A proline in a surface loop, flanked by an arginine and a lysine, was the landmark of this site on ribonuclease VapC from Alphaproteobacteria. A 77-residue minibinder set its four helices against that loop and the neighbouring target helices. All structures and binding effects here were computed, not measured.

Target: MKYLLDTNVLKELSRPKPHDNAKAWLSKVDDLDLAISVISVREITKGIEKKRKTDELVADRLAAAAQQIFTAYEGRIIPVDQKVATVWGGHLGRGDKNIDDVGLAATAQVHGLLVVTRNEEDFVGRGVAVLNPFKTPAKLITPA

Starting binder: QSSRSARRDFFLGLTLIERRSPANALLASINERIDNGEYPEAEAQFEELLRLAETDEEAAAIKEMMLFMMMDADDDD

Modelled complex:
Amino acid sequence: MKYLLDTNVLKELSRPKPHDNAKAWLSKVDDLDLAISVISVREITKGIEKKRKTDELVADRLAAAAQQIFTAYEGRIIPVDQKVATVWGGHLGRGDKNIDDVGLAATAQVHGLLVVTRNEEDFVGRGVAVLNPFKTPAKLITPA
Amino acid sequence: QSSRSARRDFFLGLTLIERRSPANALLASINERIDNGEYPEAEAQFEELLRLAETDEEAAAIKEMMLFMMMDADDDD
């Protein structure tokens, strides 16, 4: 595992017309090097449960699709364990209020992963390497 | 495992859809609806596209697109 995808990258790669640069980057990456966070699992589950309030049958279909994604990433869905939670809480205690971005950065720090994002500015200065595959060439920022 | 990943399977399904004229035209329309924030219209078109699916890979790709579109529809909160 080398790359931790932020939720917005995961969304972009699942569009009817994915961004050409991101698609090209993904074609060069070993799929076993891709990881997602339980933060993305939480966001997917939240969306399904919001849909369930208005259309239970559609929500069930979406839940089945989500389960196929989770099965495909089995062993590469990074949990929030005590180590991650400690780093995460440290950042939040120092006044950083972007809860999910900080959680993703903490996950990447503990596991030595590179954060893959379209918004590299949101992760600079959080002690992680950042890659924006939407740029040509793909923009890599080393930890600071 | 020698099995393909979820990302490569998604792009396989997408490619199969793109090769069929009625399905590809509908896919392009859905993408435009999403860009315009017209999510109920896009959802109805995804249901039509799902009925046109001929393989498991196509159906899986369509359902994944629907899943992630739904997450965008919630961003207004």

Each variant was made from the working design, the best binder up to that point. Mutations always refer to the binder.

## Variant 1: Met65→Ile/Asp74→Leu

In helix 4, Met65 rested on target Pro16 and Asp74 on target Lys50. Predicted binding after these mutations was far worse than at the start. No reliable pose emerged; a branched side chain beside the proline or a lost charge near the lysine could have been responsible.

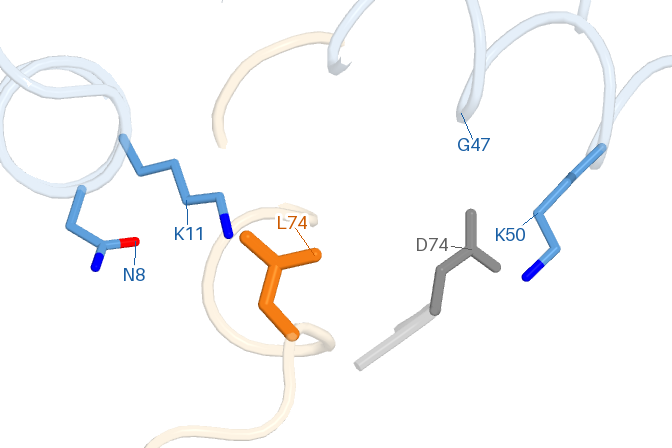
Asp74→Leu laid onto the earlier pose, with the old side chain gray, the new one orange, and target residues including Lys11 and Lys50 blue. The close-ups each come from a single predicted structure, whose polar contacts are dashed; a bond that most other predictions lack is treated as absent in the text.

## Variant 2: Arg7→Leu

Arg7, in helix 1, lay against target Leu26. The leucine variant lost much of its predicted affinity and could not be placed with confidence. Hydrophobic character alone apparently did not replace arginine's reach and polar tip.

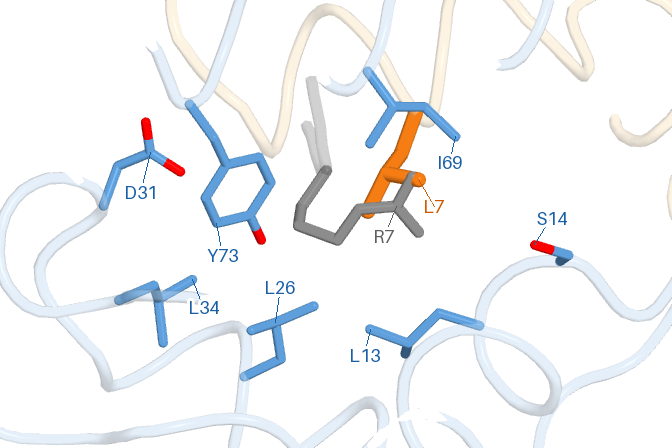
Arg7→Leu near target Leu13, Ser14, Leu26 and Asp31.

## Variant 3: Asn31→Asp/Met71→Val

Asn31, in helix 2, touched target Pro16 and hydrogen-bonded to Arg15 and the Lys17 backbone. Met71, in helix 4, touched target Lys11, Glu43 and Ile44. The pair was predicted to outperform the starting binder and was carried forward.

Binder Asp31 added a salt bridge and a backbone hydrogen bond to target Arg15, while Val71 retained target Lys11 and Ile44. An acid plausibly suited this basic loop, but neither mutation was tested alone.

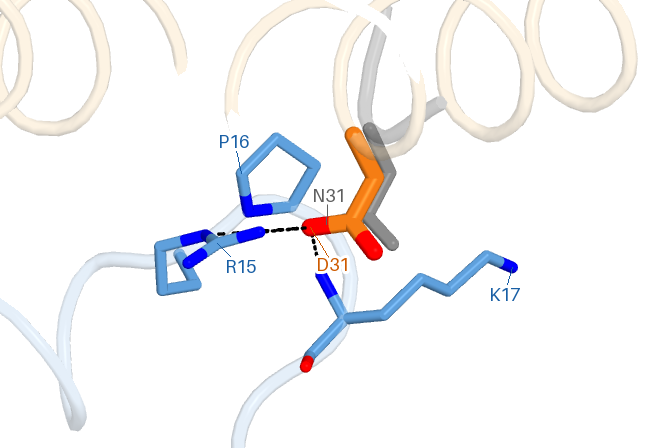
Asn31→Asp beside target Arg15, Pro16 and Lys17.

## Variant 4: Ser5→Met/Glu47→Asp

Ser5, in the N-terminal loop, touched target Asp31, and Glu47 in helix 3 paired with target Arg61. Modelled binding fell far below the working design's.

Met5 only grazed target Ala72. Asp47 kept its salt bridge, but the one between binder Glu43 and target Lys51 vanished, as did two contacts with target Arg15. Either mutation may have strained the wider fit.

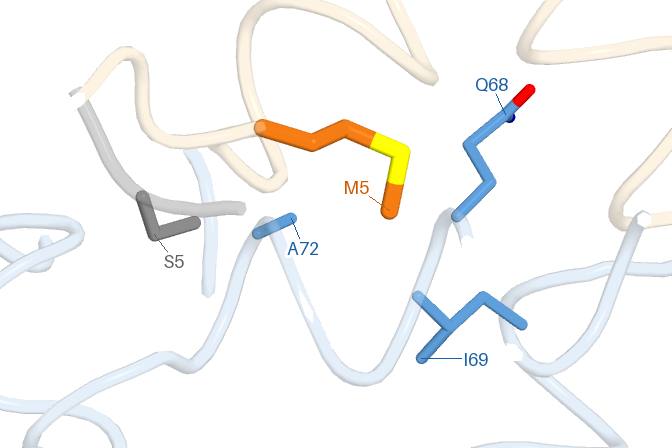
Ser5→Met near target Gln68, Ile69 and Ala72, with the old binder laid onto the new pose.

## Variant 5: Arg7→Ile

Arg7 now hydrogen-bonded to target Ser14 and the Leu13 backbone, besides touching Leu26. The isoleucine variant suffered a large loss of computed affinity, with no dependable pose. Like leucine, this side chain could not supply those hydrogen bonds, a likely reason for both results.

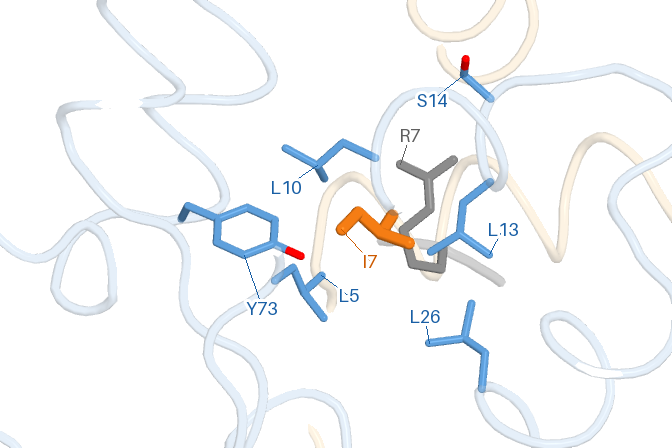
Arg7→Ile among target Leu10, Leu13, Ser14 and Leu26.

## Variant 6: Ala6→Gln/Leu14→Tyr

In helix 1, Ala6 brushed target Asp31 and Ala72, and Leu14 sat on target Pro18. This variant underperformed the working design in the prediction.

Gln6 found no lasting partner, while Tyr14 kept Pro18 and hydrogen-bonded to target Lys23. Binder Phe10 and Phe11 changed partners, and Arg7 left target Leu26. That rearrangement perhaps cost more than the new bond returned.

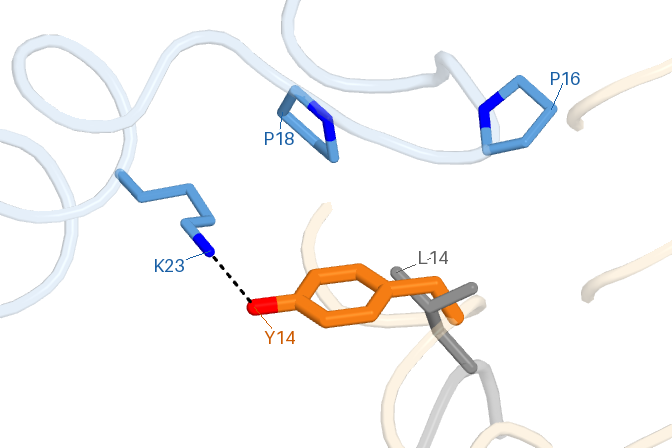
Leu14→Tyr with target Pro16, Pro18 and Lys23.

## Variant 7: Ser5→His

Ser5 still lay against target Asp31. With histidine there, predicted binding improved, and the mutation joined the working design.

His5 kept the same partner, while neighbouring binder Arg4 gained backbone-mediated hydrogen bonds to target Glu74 and Arg76, despite approaching the latter's positive charge. The benefit may have come indirectly, through positioning of the loop.

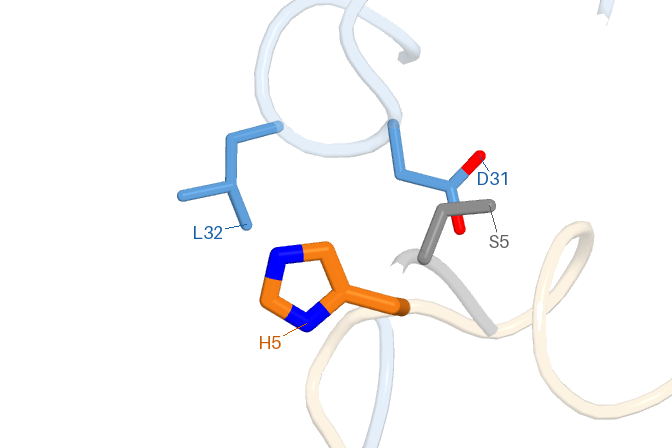
Ser5→His beside target Asp31 and Leu32.

## Variant 8: Leu27→Ile

Leu27, in helix 2, pressed against target Pro16. The isoleucine variant dropped sharply in modelled affinity. Ile27 still touched the proline, so the contacts did not explain the loss; β-branching may have suited this helix poorly.

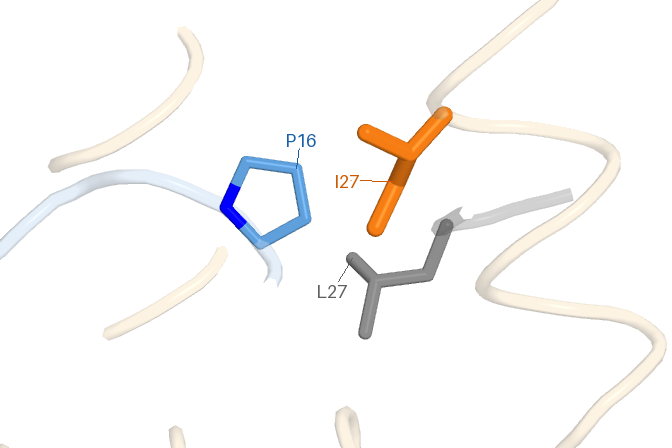
Leu27→Ile against target Pro16.

## Variant 9: Glu43→Lys

Binder Glu43, in helix 3, formed a salt bridge with target Lys51 but also sat near target Asp55. The charge reversal was predicted to trail the working design by a wide margin, and gave no trustworthy pose. Repulsion from Lys51 probably outweighed any attraction to Asp55.

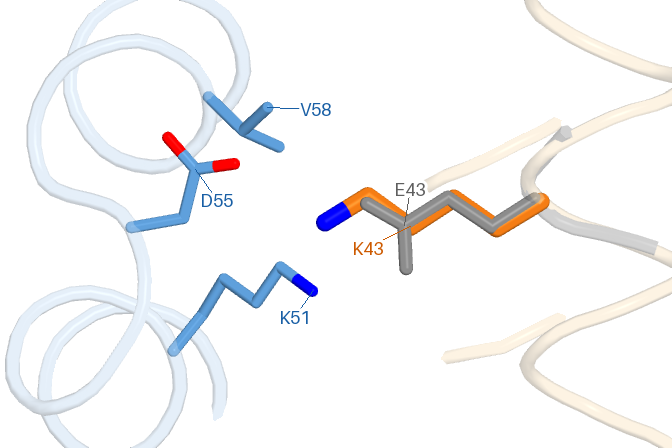
Glu43→Lys laid onto the earlier pose, near target Lys51, Asp55 and Val58.

## Variant 10: Phe11→Trp/Leu67→Tyr

Phe11, in helix 1, contacted target Pro18, Lys23 and Leu26. Leu67, in helix 4, nestled among target Ile44, Ile48, Leu62 and Ala66. Computed binding was far weaker after both were enlarged. The pose was uncertain, but either ring could have overfilled its site.

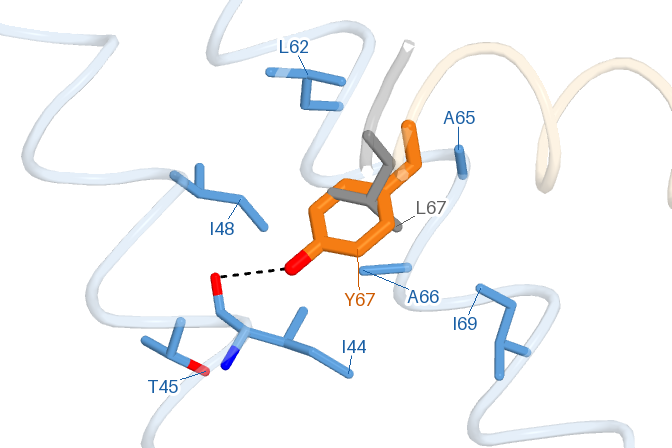
Leu67→Tyr among target Ile44, Ile48, Leu62 and Ala66.

## Variant 11: Ile34→Tyr

Ile34, in helix 2, covered target Arg15 and Pro16. The tyrosine variant lost predicted affinity.

Tyr34 kept both partners, but binder Ile30 and Phe46 came off Pro16, and binder Asp31 lost its backbone hydrogen bond to Arg15. The bulkier ring seemingly pushed its neighbours away from the loop.

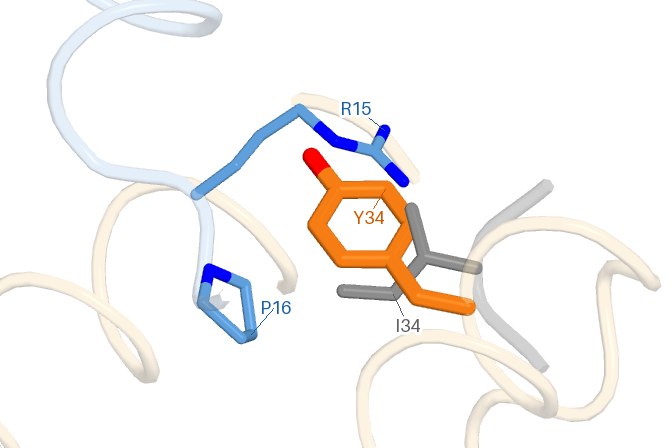
Ile34→Tyr beside target Arg15 and Pro16.

## Variant 12: Ile34→Tyr/Phe46→Arg

Ile34 shared target Pro16 with Phe46 of helix 3. The binder carrying both mutations fell far short of the working design in the model.

The pose shifted, leaving Tyr34 without a stable contact and Arg46 near target Arg61. Lost packing and charge repulsion likely hurt, despite new salt bridges from binder Glu18 to target Lys17 and Lys23.

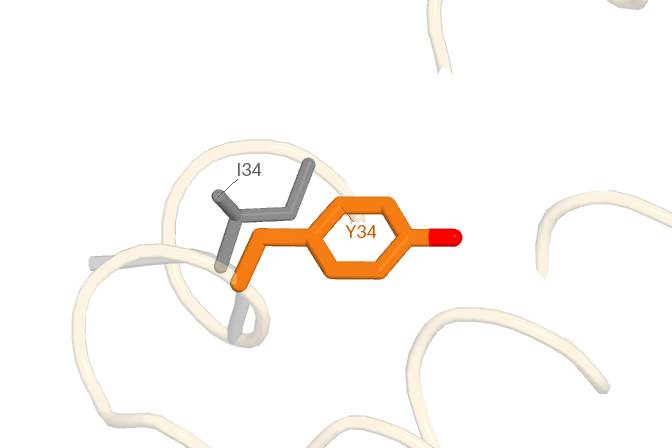
Ile34→Tyr with the old binder laid onto the new pose and no target residue close enough to draw.

## Variant 13: Met70→Ala/Asp72→Glu

In helix 4, Met70 leaned on target Lys51 and Leu62, and Asp72 paired with target Lys11. Predicted binding was better than the working design's, and both mutations were kept.

Ala70 only skimmed target Gly47 and Leu62, while Glu72 preserved the salt bridge. These contacts offered no clear explanation, though reduced crowding or the acid's longer reach might have helped.

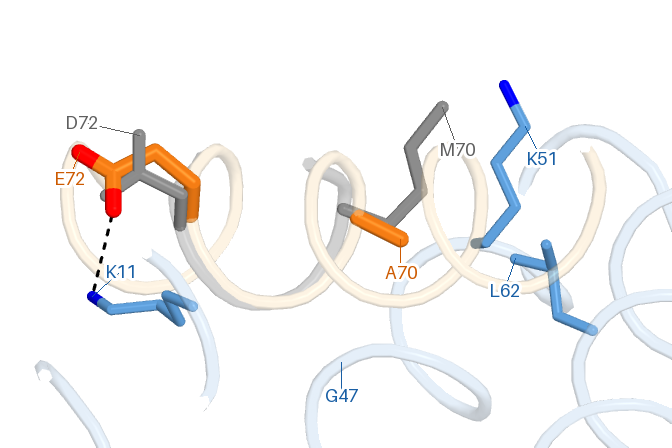
Met70→Ala/Asp72→Glu with target Lys11, Gly47, Lys51 and Leu62.

## Variant 14: Asp31→Asn/Phe68→Met

Binder Asp31 held its salt bridge to target Arg15, and Phe68 in helix 4 spanned target Leu10, Lys11, Ser14, Ile44 and Ile69. The variant roughly kept its predicted affinity but was not adopted.

Asn31 hydrogen-bonded to Arg15 instead, and Met68 gave up Ile44 and Ile69. Unless the mutations offset each other, neither the salt bridge nor the ring seemed essential.

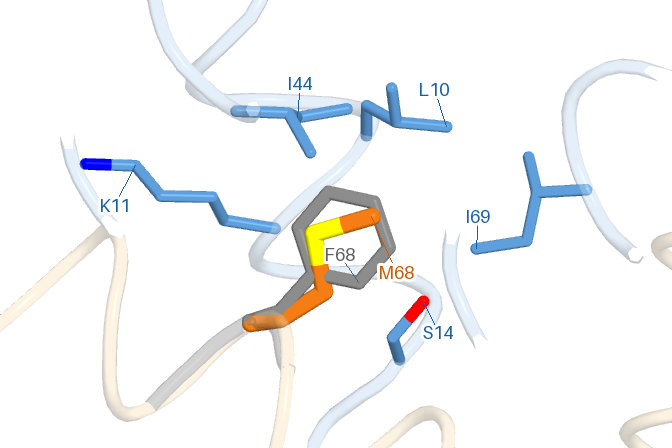
Phe68→Met among target Leu10, Lys11, Ser14, Ile44 and Ile69.

## Variant 15: Ala28→Ser/Ala60→Asp

Ala28, in helix 2, scarcely reached target Lys17, and Ala60 in helix 4 had no consistent partner. This variant about matched the working design in modelled binding and was set aside. Ser28 stayed marginal, and Asp60 gained a hydrogen bond to target Gln68, perhaps too exposed to matter.

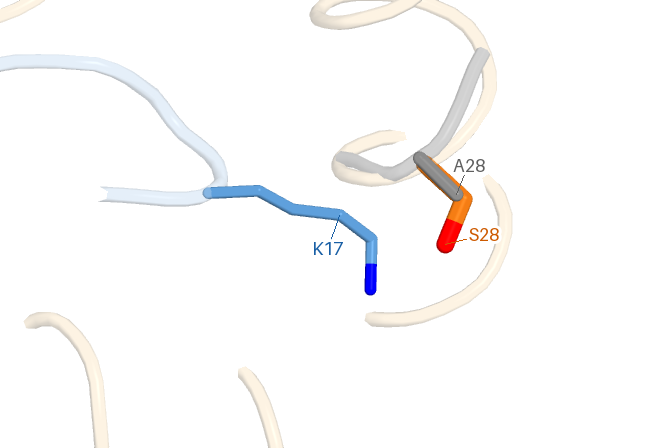
Ala28→Ser near target Lys17.

## Variant 16: Arg7→Tyr/Asp35→Met

Arg7 by now touched target Leu13, Leu26 and Leu34 and hydrogen-bonded to target Ser14 and, through its backbone, Asp31. Asp35, in helix 2, paired with target Arg15. Predicted binding became far worse, with no convincing pose. The earlier Arg7 replacements made that position a suspect, although removing the acid could also have contributed.

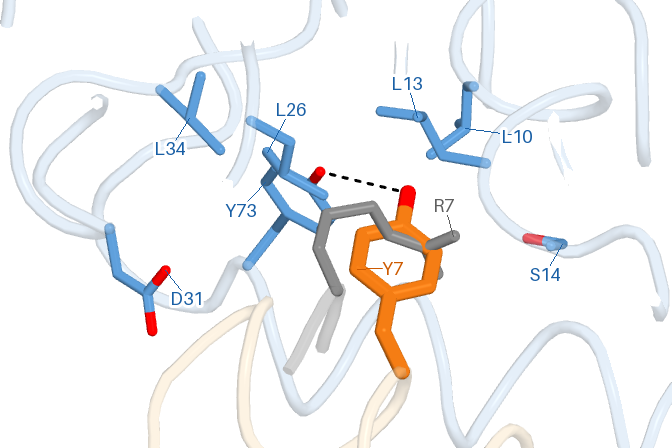
Arg7→Tyr near target Leu13, Ser14, Leu26 and Leu34.

## Variant 17: Arg8→Lys/Ala28→Ser

Arg8, in helix 1, hydrogen-bonded through its backbone to target Asp31, while Ala28 grazed target Lys17. Computed affinity stayed about level, and the working design stood. Both contacts survived, presumably because neither depended much on the side chain.

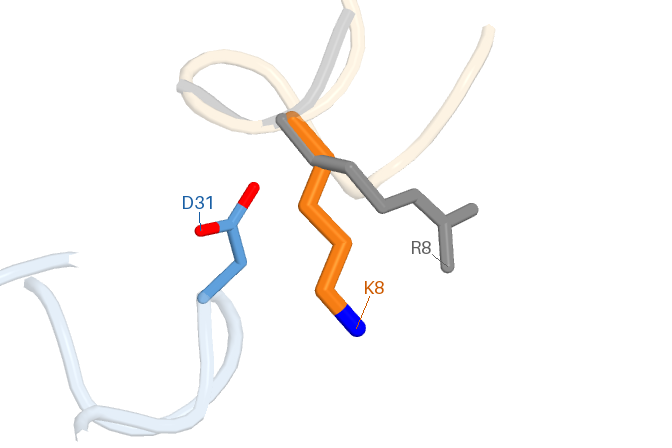
Arg8→Lys beside target Asp31.

## The resulting design

The best design was variant 13, carrying Ser5→His/Asn31→Asp/Met70→Ala/Met71→Val/Asp72→Glu. It was predicted to bind far better than the starting binder, with a confidently modelled interface.

Final binder: QSSRHARRDFFLGLTLIERRSPANALLASIDERIDNGEYPEAEAQFEELLRLAETDEEAAAIKEMMLFMAVEADDDD

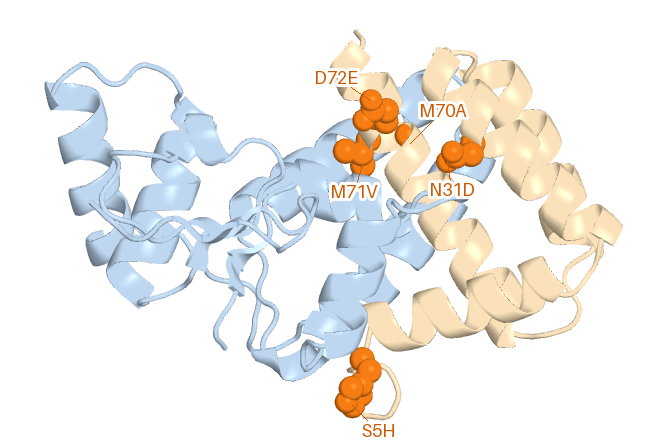
The final complex, with the target pale blue, the binder pale orange and side chains that differ from the start as orange spheres.

## What the predictions favored

Around target Pro16, the predictions favored a snug hydrophobic collar of binder Leu27, Ile30, Ile34, Phe46 and Met65. Binder Phe11, Leu67 and Phe68 covered nearby nonpolar patches, with methionine tolerated at 68 in one paired variant. Position 7 favored arginine, probably because it could both lie along the target's leucines and hydrogen-bond to Ser14.

Acids faced the target's basic residues: binder 31 and 35 at Arg15, 43 at Lys51, 47 at Arg61, 72 and 75 at Lys11, and 74 and 77 at Lys50. Histidine was preferred to serine at binder position 5, and smaller side chains at 70 and 71 featured in favorable pairs.

The changes to avoid, on these predictions, were hydrophobic replacements for binder Arg7, isoleucine at 27, tyrosine at 34, a positive charge at 43, and enlarging 11 and 67 together.